Changing an antibody Fv against the RNA-binding protein KhpA

The target, KhpA from Lentisphaerota: MPEDVKDLECFVDYVVRALVDYPDQVKVIYETRGQDESLIKIDCNKEDVGKIVGKKGKTIMAIRSLVSGAAGRMQKKVSVEVND

The starting Fv: VH: EVQLQQSGPELVQPGASVKISCKTSGYPFELQVVHWVKQSHGKSLEWIGGINPGKGRTSYKQSFKDKATLTVDKSSSTAYMELNSLTSEDSAVYYCATGRLAYWGQGTLVTVSA VL: DILLTQSPAILSVSPGERVSFSCRASQSVDSRLHWFQQRINGSPRLLIEYANELASGIPSRFSGSGSGTDFTLTINSVESEDIADYYCQQIEKGVITFGSGTKLEIK

Folding the sequences together gives this model.
């Protein structure tokens, strides 16, 4: 995992564990999509998916916006997805 | 450095209760479940339950639901386990652990006298 | 509850030998199976997370493999400090299960 993406992975991990009921089951997975594209996958207990997504998807969209903004300052595209 | 410091050994009479503390430091207390584990002398590890300090949610192994009560004090970053109606079968070392069990307390010996 | 069955109960090996510990789950846990070491009078110590990921500070002679229901912990060259009990562990919906443990002895 590239070092500059590690901070974004840690940020997502921190926020997701704050949102869920089962933080022990949170695993954040880095995946390369292309030369400057990465995906951060969130694996968690199925009962917690809604807590990460939020009402009308607002919570996950906020996480994506912050990650995308920070990644853009590093000339990278980083997506965030919740595995269900 | 993550640390979990448990309260000292307890010698108690049958029928009594005991409350064990687990003072934590070095990590955001509200973000990780604190788990409690029993180990009778010479026996394997047995999960008792866990408490999510941020949400207050508890989970218990079925056999401990009427034996153990898990609580937290967020202001002191301390988790507690109370064991009630003690019998000789409750004599064991009790551990607290957190960080998906990456960090463990030193254990608290509970001895229930005959 | 998911049951974790460890075998054998005791392993007796000579220093430098390769040894493997078995853990079987009663239903699939995918890769969410973890391994712990406990030396006499010590607290449990995390060795392996998620079947094959070495925990911080764990020597590379330890490795893990498996997925689904069948998992293996391997020590490729046993050292005297490895005398301990070894447990597998999993978490599902906040419920933790430990295996019954395997004791490692040095001949």
């Amino acid at each position: 995992m590239p070092e500059d993406v590690k901070d974004l992975e840690c940020f997502v991990d921190y926020v997701v564990r704050a949102l869920v009921d089962y933080p022990d089951q949170v695993k954040v997975i880095y995946e390369t999509r292309g030369q400057d594209e990465s995906l951060i996958k969130i694996d968690c207990n199925k009962e917690d998916v809604g807590k990460i997504v939020g009402k009308k998807g607002k919570t996950i969209m906020a996480i994506r916006s912050l990650v995308s903004g920070a990644a853009g300052r590093m000339q990278k595209k980083v997506s965030v997805e919740v595995n269900d | 450095e993550v640390q979990l410091q448990q309260s000292g050994p307890e010698l108690v009479q049958p029928g009594a209760s005991v409350k064990i503390s687990c003072k934590t430091s070095g990590y955001p207390f509200e973000l990780q479940v604190v788990h409690w584990v029993k180990q009778s002398h010479g026996k394997s590890l047995e999960w008792i339950g866990g408490i999510n300090p941020g949400k207050g949610r508890t989970s218990y192994k079925q056999s401990f639901k009427d034996k153990a009560t898990l609580t937290v004090d967020k202001s002191s970053s301390t988790a507690y386990m109370e064991l009630n109606s003690l019998t000789s079968e409750d004599s064991a070392v009790y551990y607290c652990a957190t960080g998906r069990l990456a960090y463990w307390g030193q254990g608290t010996l509970v001895t229930v006298s005959a | 509850d998911i049951l974790l069955t460890q075998s054998p109960a005791i392993l007796s090996v000579s220093p430098g030998e390769r040894v493997s510990f078995s853990c079987r789950a009663s239903q699939s846990v995918d890769s969410r199976l973890h391994w712990f070491q406990q030396r006499i009078n010590g607290s449990p110590r995390l060795l392996i997370e998620y079947a094959n990921e070495l925990a911080s500070g764990i020597p590379s002679r330890f490795s893990g493999s498996g997925s689904g229901t069948d998992f293996t912990l391997t020590i490729n060259s046993v050292e005297s400090e490895d005398i301990a009990d070894y447990y597998c562990q999993q978490i599902e919906k906040g419920v933790i299960t430990f295996g019954s443990g395997t004791k490692l002895e040095i001949k």

The site runs from target helix residues Y14, R17 and A18, through a loop carrying D21, Y22, P23, D24 and Q25, to K27 on a strand, with E47 also taking part. Binder residues are marked VH or VL and numbered sequentially along each chain. None of these binders has been made or tested; all structures and binding effects are predictions.

How should VL I91V rank against the starting design, the first running best? Far below it in predicted binding. In CDR-L3, isoleucine rests against target D24 and Q25. Valine is just one carbon smaller, yet the complex can no longer be placed reliably, suggesting that this fit needs the extra reach.

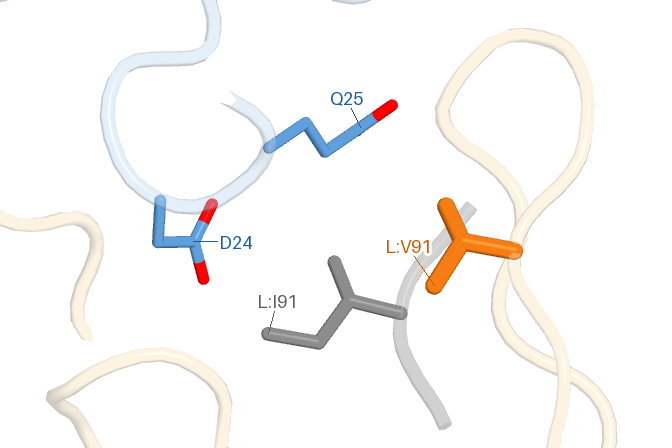
VL I91V beside target D24 and Q25, with the old side chain gray, the new one orange and target residues blue. The close-ups each come from a single predicted structure, whose polar contacts are dashed; the discussion ignores those that don't recur across predictions.

After VH H35K, does the Fv bind more or less avidly? Much less, the prediction says. The CDR-H1 histidine hydrogen-bonds to target D24. Lysine might seem a natural partner for an aspartate, but no dependable binding arrangement emerges; perhaps its long, charged side chain cannot fit here.

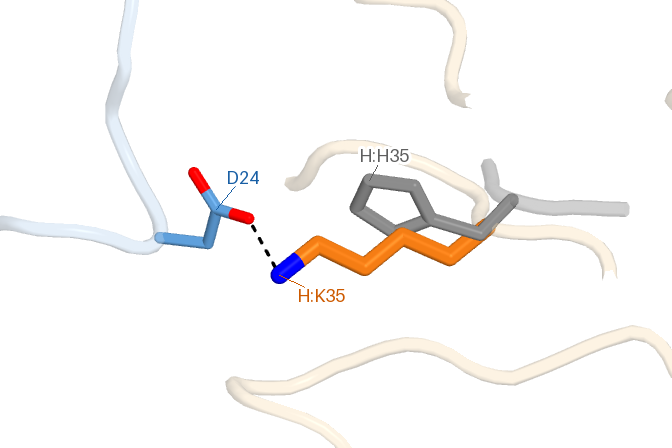
VH H35K beside target D24.

Is VL G94A a good idea or a bad one for binding? Good: predicted affinity rises, and this becomes the running best. The CDR-L3 glycine's backbone hydrogen bond to target Q25 gives way to a light touch of alanine on Y22. That hardly explains the gain, though alanine may also steady the loop.

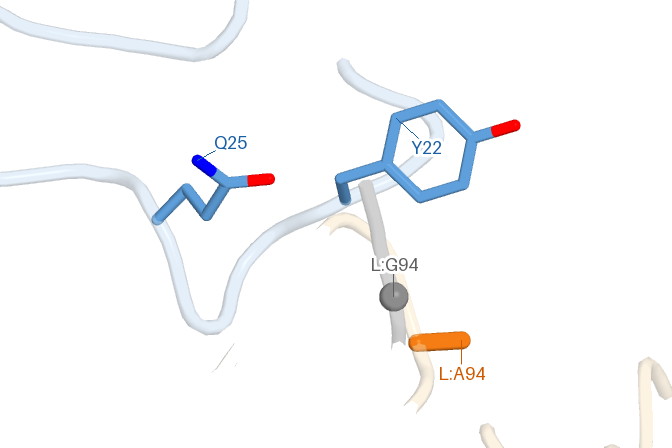
VL G94A with target Y22 and Q25.

How does VL R32Y look for binding? Very poor: modelled binding falls sharply. The CDR-L1 arginine only grazes target Q25, yet with tyrosine the docking becomes uncertain. So faint a contact does not explain the loss, but arginine's charge may suit this acidic neighborhood.

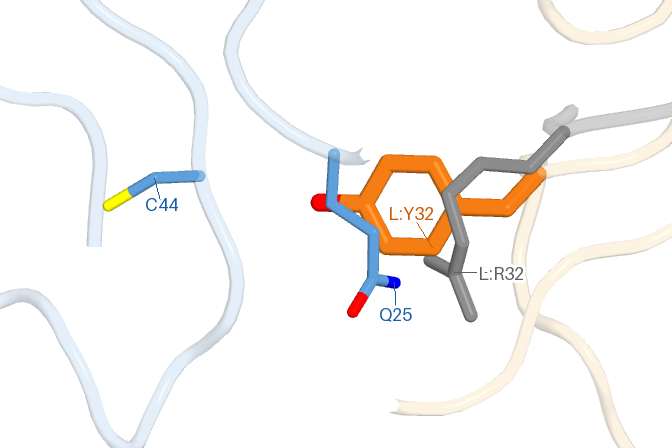
VL R32Y with target Q25 and C44.

Where should VL E92Y rank against the running best? Far below, by prediction. The CDR-L3 glutamate brushes target Q25 and N45, and tyrosine brushes only Q25. Although VH R57 gains contact with target D21, neighboring VL K93 loses both its contact with Y22 and its salt bridge to E47, a plausible source of the damage.

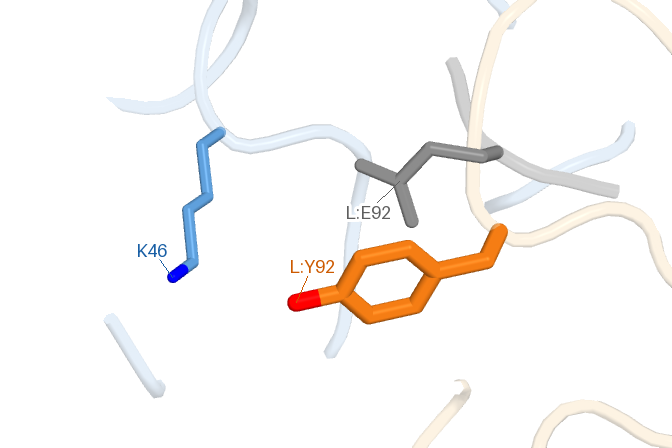
VL E92Y near target K46, with the old binder laid onto the new pose.

Does VL E53W make binding more or less avid? Much less avid, as computed. The CDR-L2 glutamate forms a salt bridge with target K27. Bulky, neutral tryptophan cannot replace that charge pairing, and the model finds no convincing placement.

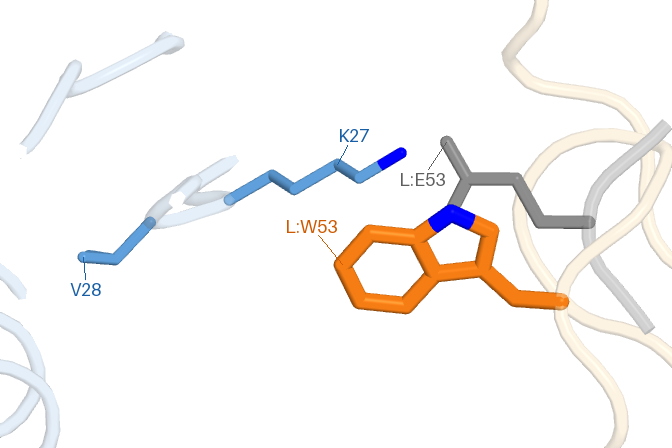
VL E53W with target K27 and V28.

And VL A94L, good idea or bad? Neither, really: predicted binding holds about steady, so alanine stays. Leucine leans on target Y22, which alanine only skims. There is apparently room for a larger side chain, but no clear reward.

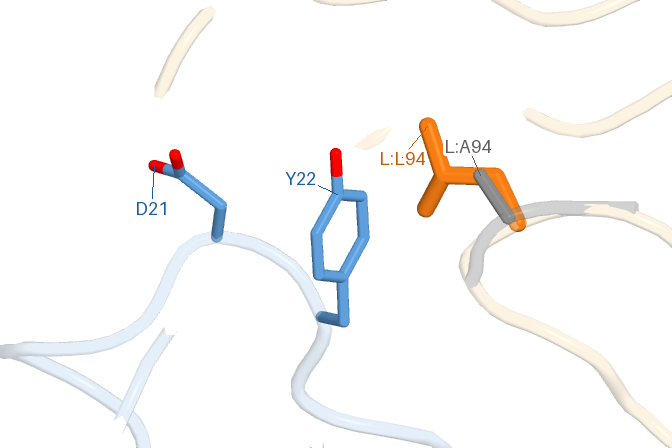
VL A94L with target D21 and Y22.

What is the outlook for VH N52F? Promising: predicted binding improves, and the change is kept. In the running best, this CDR-H2 asparagine scarcely meets target D21 and P23, whereas phenylalanine lies against both. Aromatic rings pair well with proline, which may be the benefit. VH L31 also gains contact with target R17, and VH R57 hydrogen-bonds to the D21 backbone.

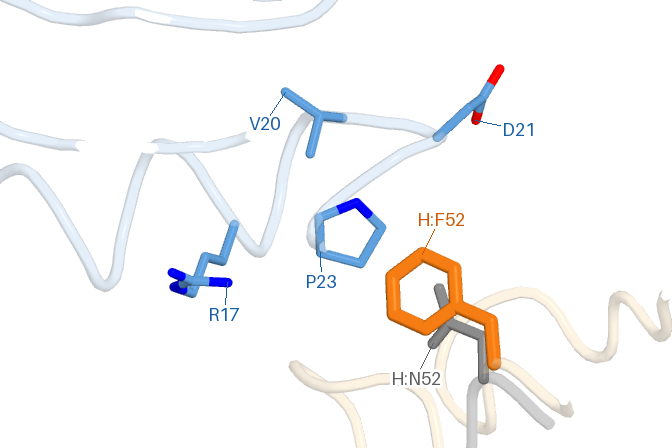
VH N52F with target R17, V20, D21 and P23.

How should VH P28W with VH V33L be ranked? Far beneath the running best in predicted binding. In CDR-H1, the proline sits against target Y14, and the valine against P23 and D24. Enlarging both leaves no trustworthy model of the complex. Crowding is plausible, but this step cannot show which change is responsible.

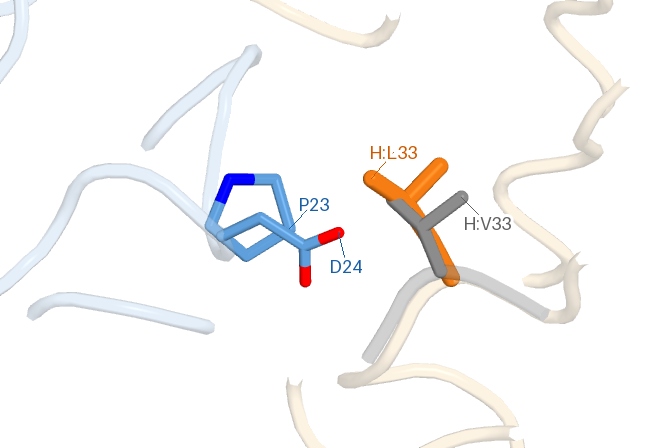
VH V33L with target P23 and D24.

With VH H35N and VL E53L, is binding more or less avid? Far less, the modelling suggests. Asparagine preserves histidine's hydrogen bond to target D24, while leucine gives up the K27 salt bridge and makes no lasting contact. New bridges form, from VL E49 to target K27 and from VL R32 to target D43, but VH R100 comes near the like-charged K27. Losing VL E53 is a reasonable suspect, given the tryptophan result, though neither change is isolated.

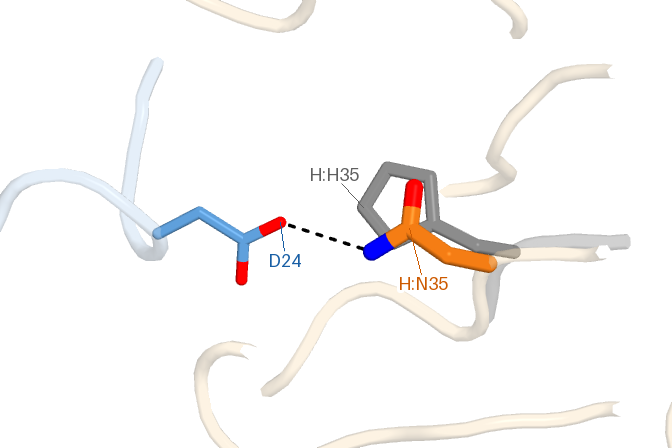
VH H35N beside target D24.

Is VH F52Y plus VH K55N a good idea or a bad one? Bad: expected affinity drops steeply. Tyrosine adds a hydroxyl to the ring lying against target D21 and P23, and asparagine removes the lysine that by now forms a salt bridge with D21. The binding geometry becomes unclear, and either change could be the cause.

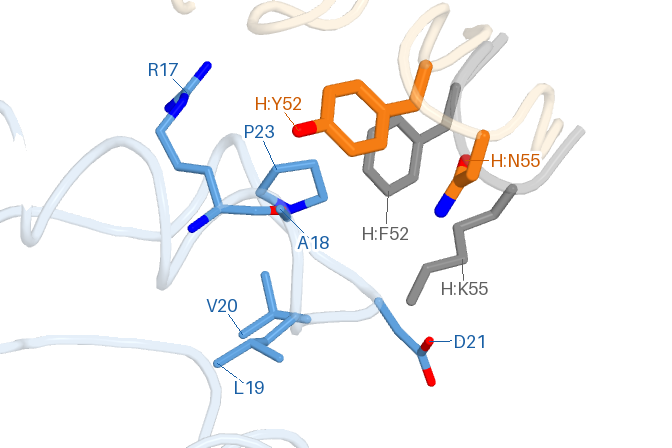
VH F52Y and VH K55N with target R17 through D21, and P23.

How does VH F52W look? Very poor: predicted binding deteriorates badly. Tryptophan keeps phenylalanine's contacts with target D21 and P23 and adds V20, but VH L31 loses target R17 and VH V33 loses P23. The larger ring seems to win its own contact at its neighbors' expense.

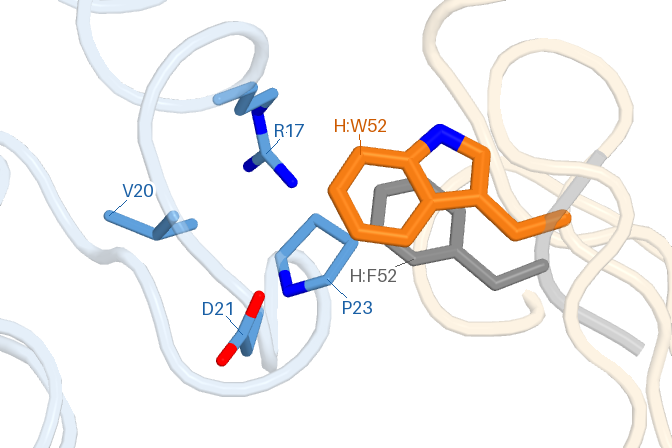
VH F52W with target R17, V20, D21 and P23.

Where does VH R57Y stand against the running best? Below it, in the prediction. The CDR-H2 arginine hydrogen-bonds to the backbone of target D21. Tyrosine also hydrogen-bonds to D21 and nestles against it, while VH K55 gains a hydrogen bond to the target L19 backbone. These contacts do not explain the decline; losing a positive charge near an aspartate might.

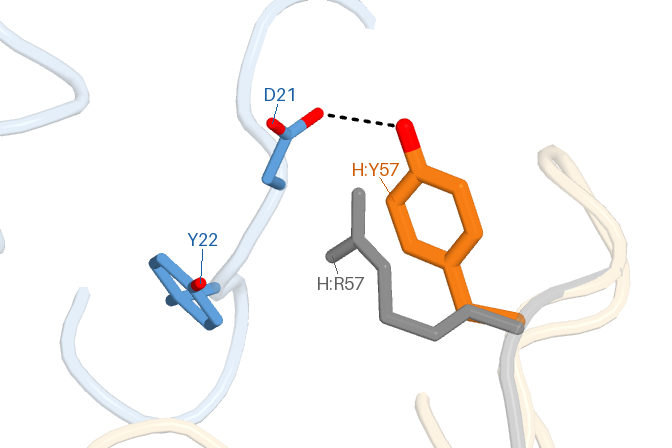
VH R57Y with target D21 and Y22.

After VH H35D and VL E92L, is binding more or less avid? Less avid, as modelled. Histidine's hydrogen bond to target D24 gives way to two negative charges close together, a likely penalty. Leucine keeps glutamate's faint touch on target Q25 but not N45. VL R32 gains contact with target Q25 and a salt bridge to D43, and VH K55 bonds to the L19 backbone, without making up the difference. The two changes' effects cannot be separated.

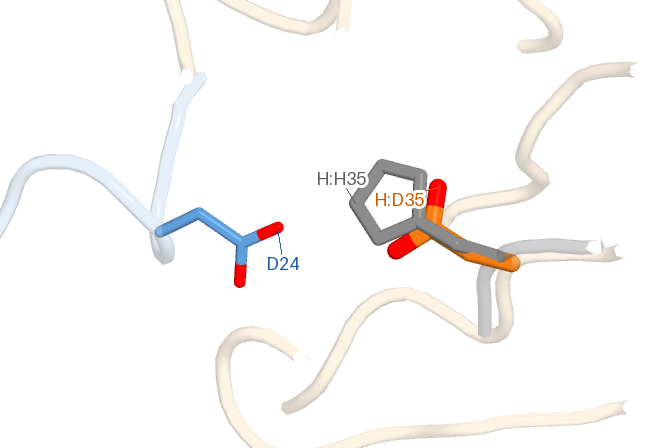
VH H35D beside target D24.

What about VH Q32H with VL E92D, good idea or bad? Good: predicted affinity rises, and both are kept. In CDR-H1, glutamine has no steady target contact, whereas histidine settles against target R17. Aspartate retains glutamate's charge and grazes target Q25, though no longer N45. VL I91 gains a backbone hydrogen bond to Q25, and VH R100 stops resting against target D24. Either change, or both, could supply the gain.

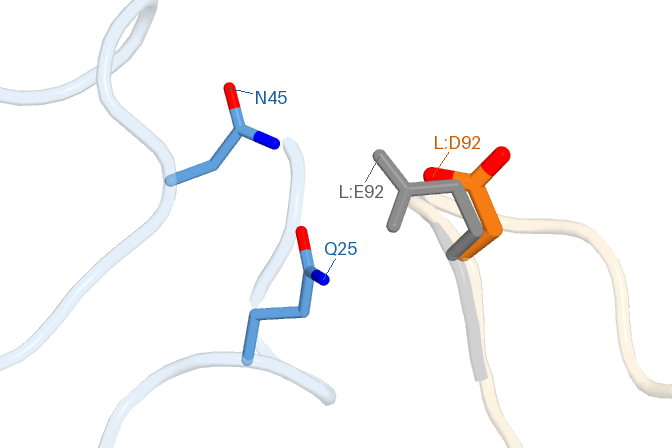
VL E92D with target Q25 and N45.

Which design is best overall? The one carrying VL G94A, VH N52F, VH Q32H and VL E92D, with a confidently modelled interface and far better predicted binding than the start.

Its sequence: VH: EVQLQQSGPELVQPGASVKISCKTSGYPFELHVVHWVKQSHGKSLEWIGGIFPGKGRTSYKQSFKDKATLTVDKSSSTAYMELNSLTSEDSAVYYCATGRLAYWGQGTLVTVSA VL: DILLTQSPAILSVSPGERVSFSCRASQSVDSRLHWFQQRINGSPRLLIEYANELASGIPSRFSGSGSGTDFTLTINSVESEDIADYYCQQIDKAVITFGSGTKLEIK

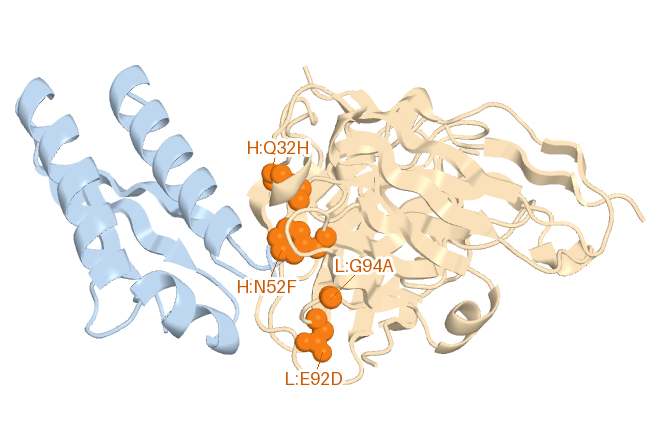
The whole final complex, with the target pale blue, the binder pale orange and side chains that differ from the start as orange spheres.

So what does this target want? The predictions favor a close fit around its D21–Q25 loop: phenylalanine at VH 52 against P23, isoleucine at VL 91 against D24, and alanine at VL 94 by Y22, where leucine does about as well. VH P28, L31 and H32 cover the target helix, and VH V33 meets P23 and D24.

They also favor matched polar partners: VH H35 hydrogen-bonding to target D24, positive VH K55 and R57 by D21, negative VL E53 by K27, and positive VL K93 by E47. The better designs keep arginine at VL 32 and an acidic residue at VL 92, although both have only faint contacts when changed.

The predictions argue against shortening VL I91, putting lysine or probably aspartate at VH 35, removing the charges around the site, and enlarging VH 52 to tryptophan. An added contact counts for little if the neighboring ones come undone.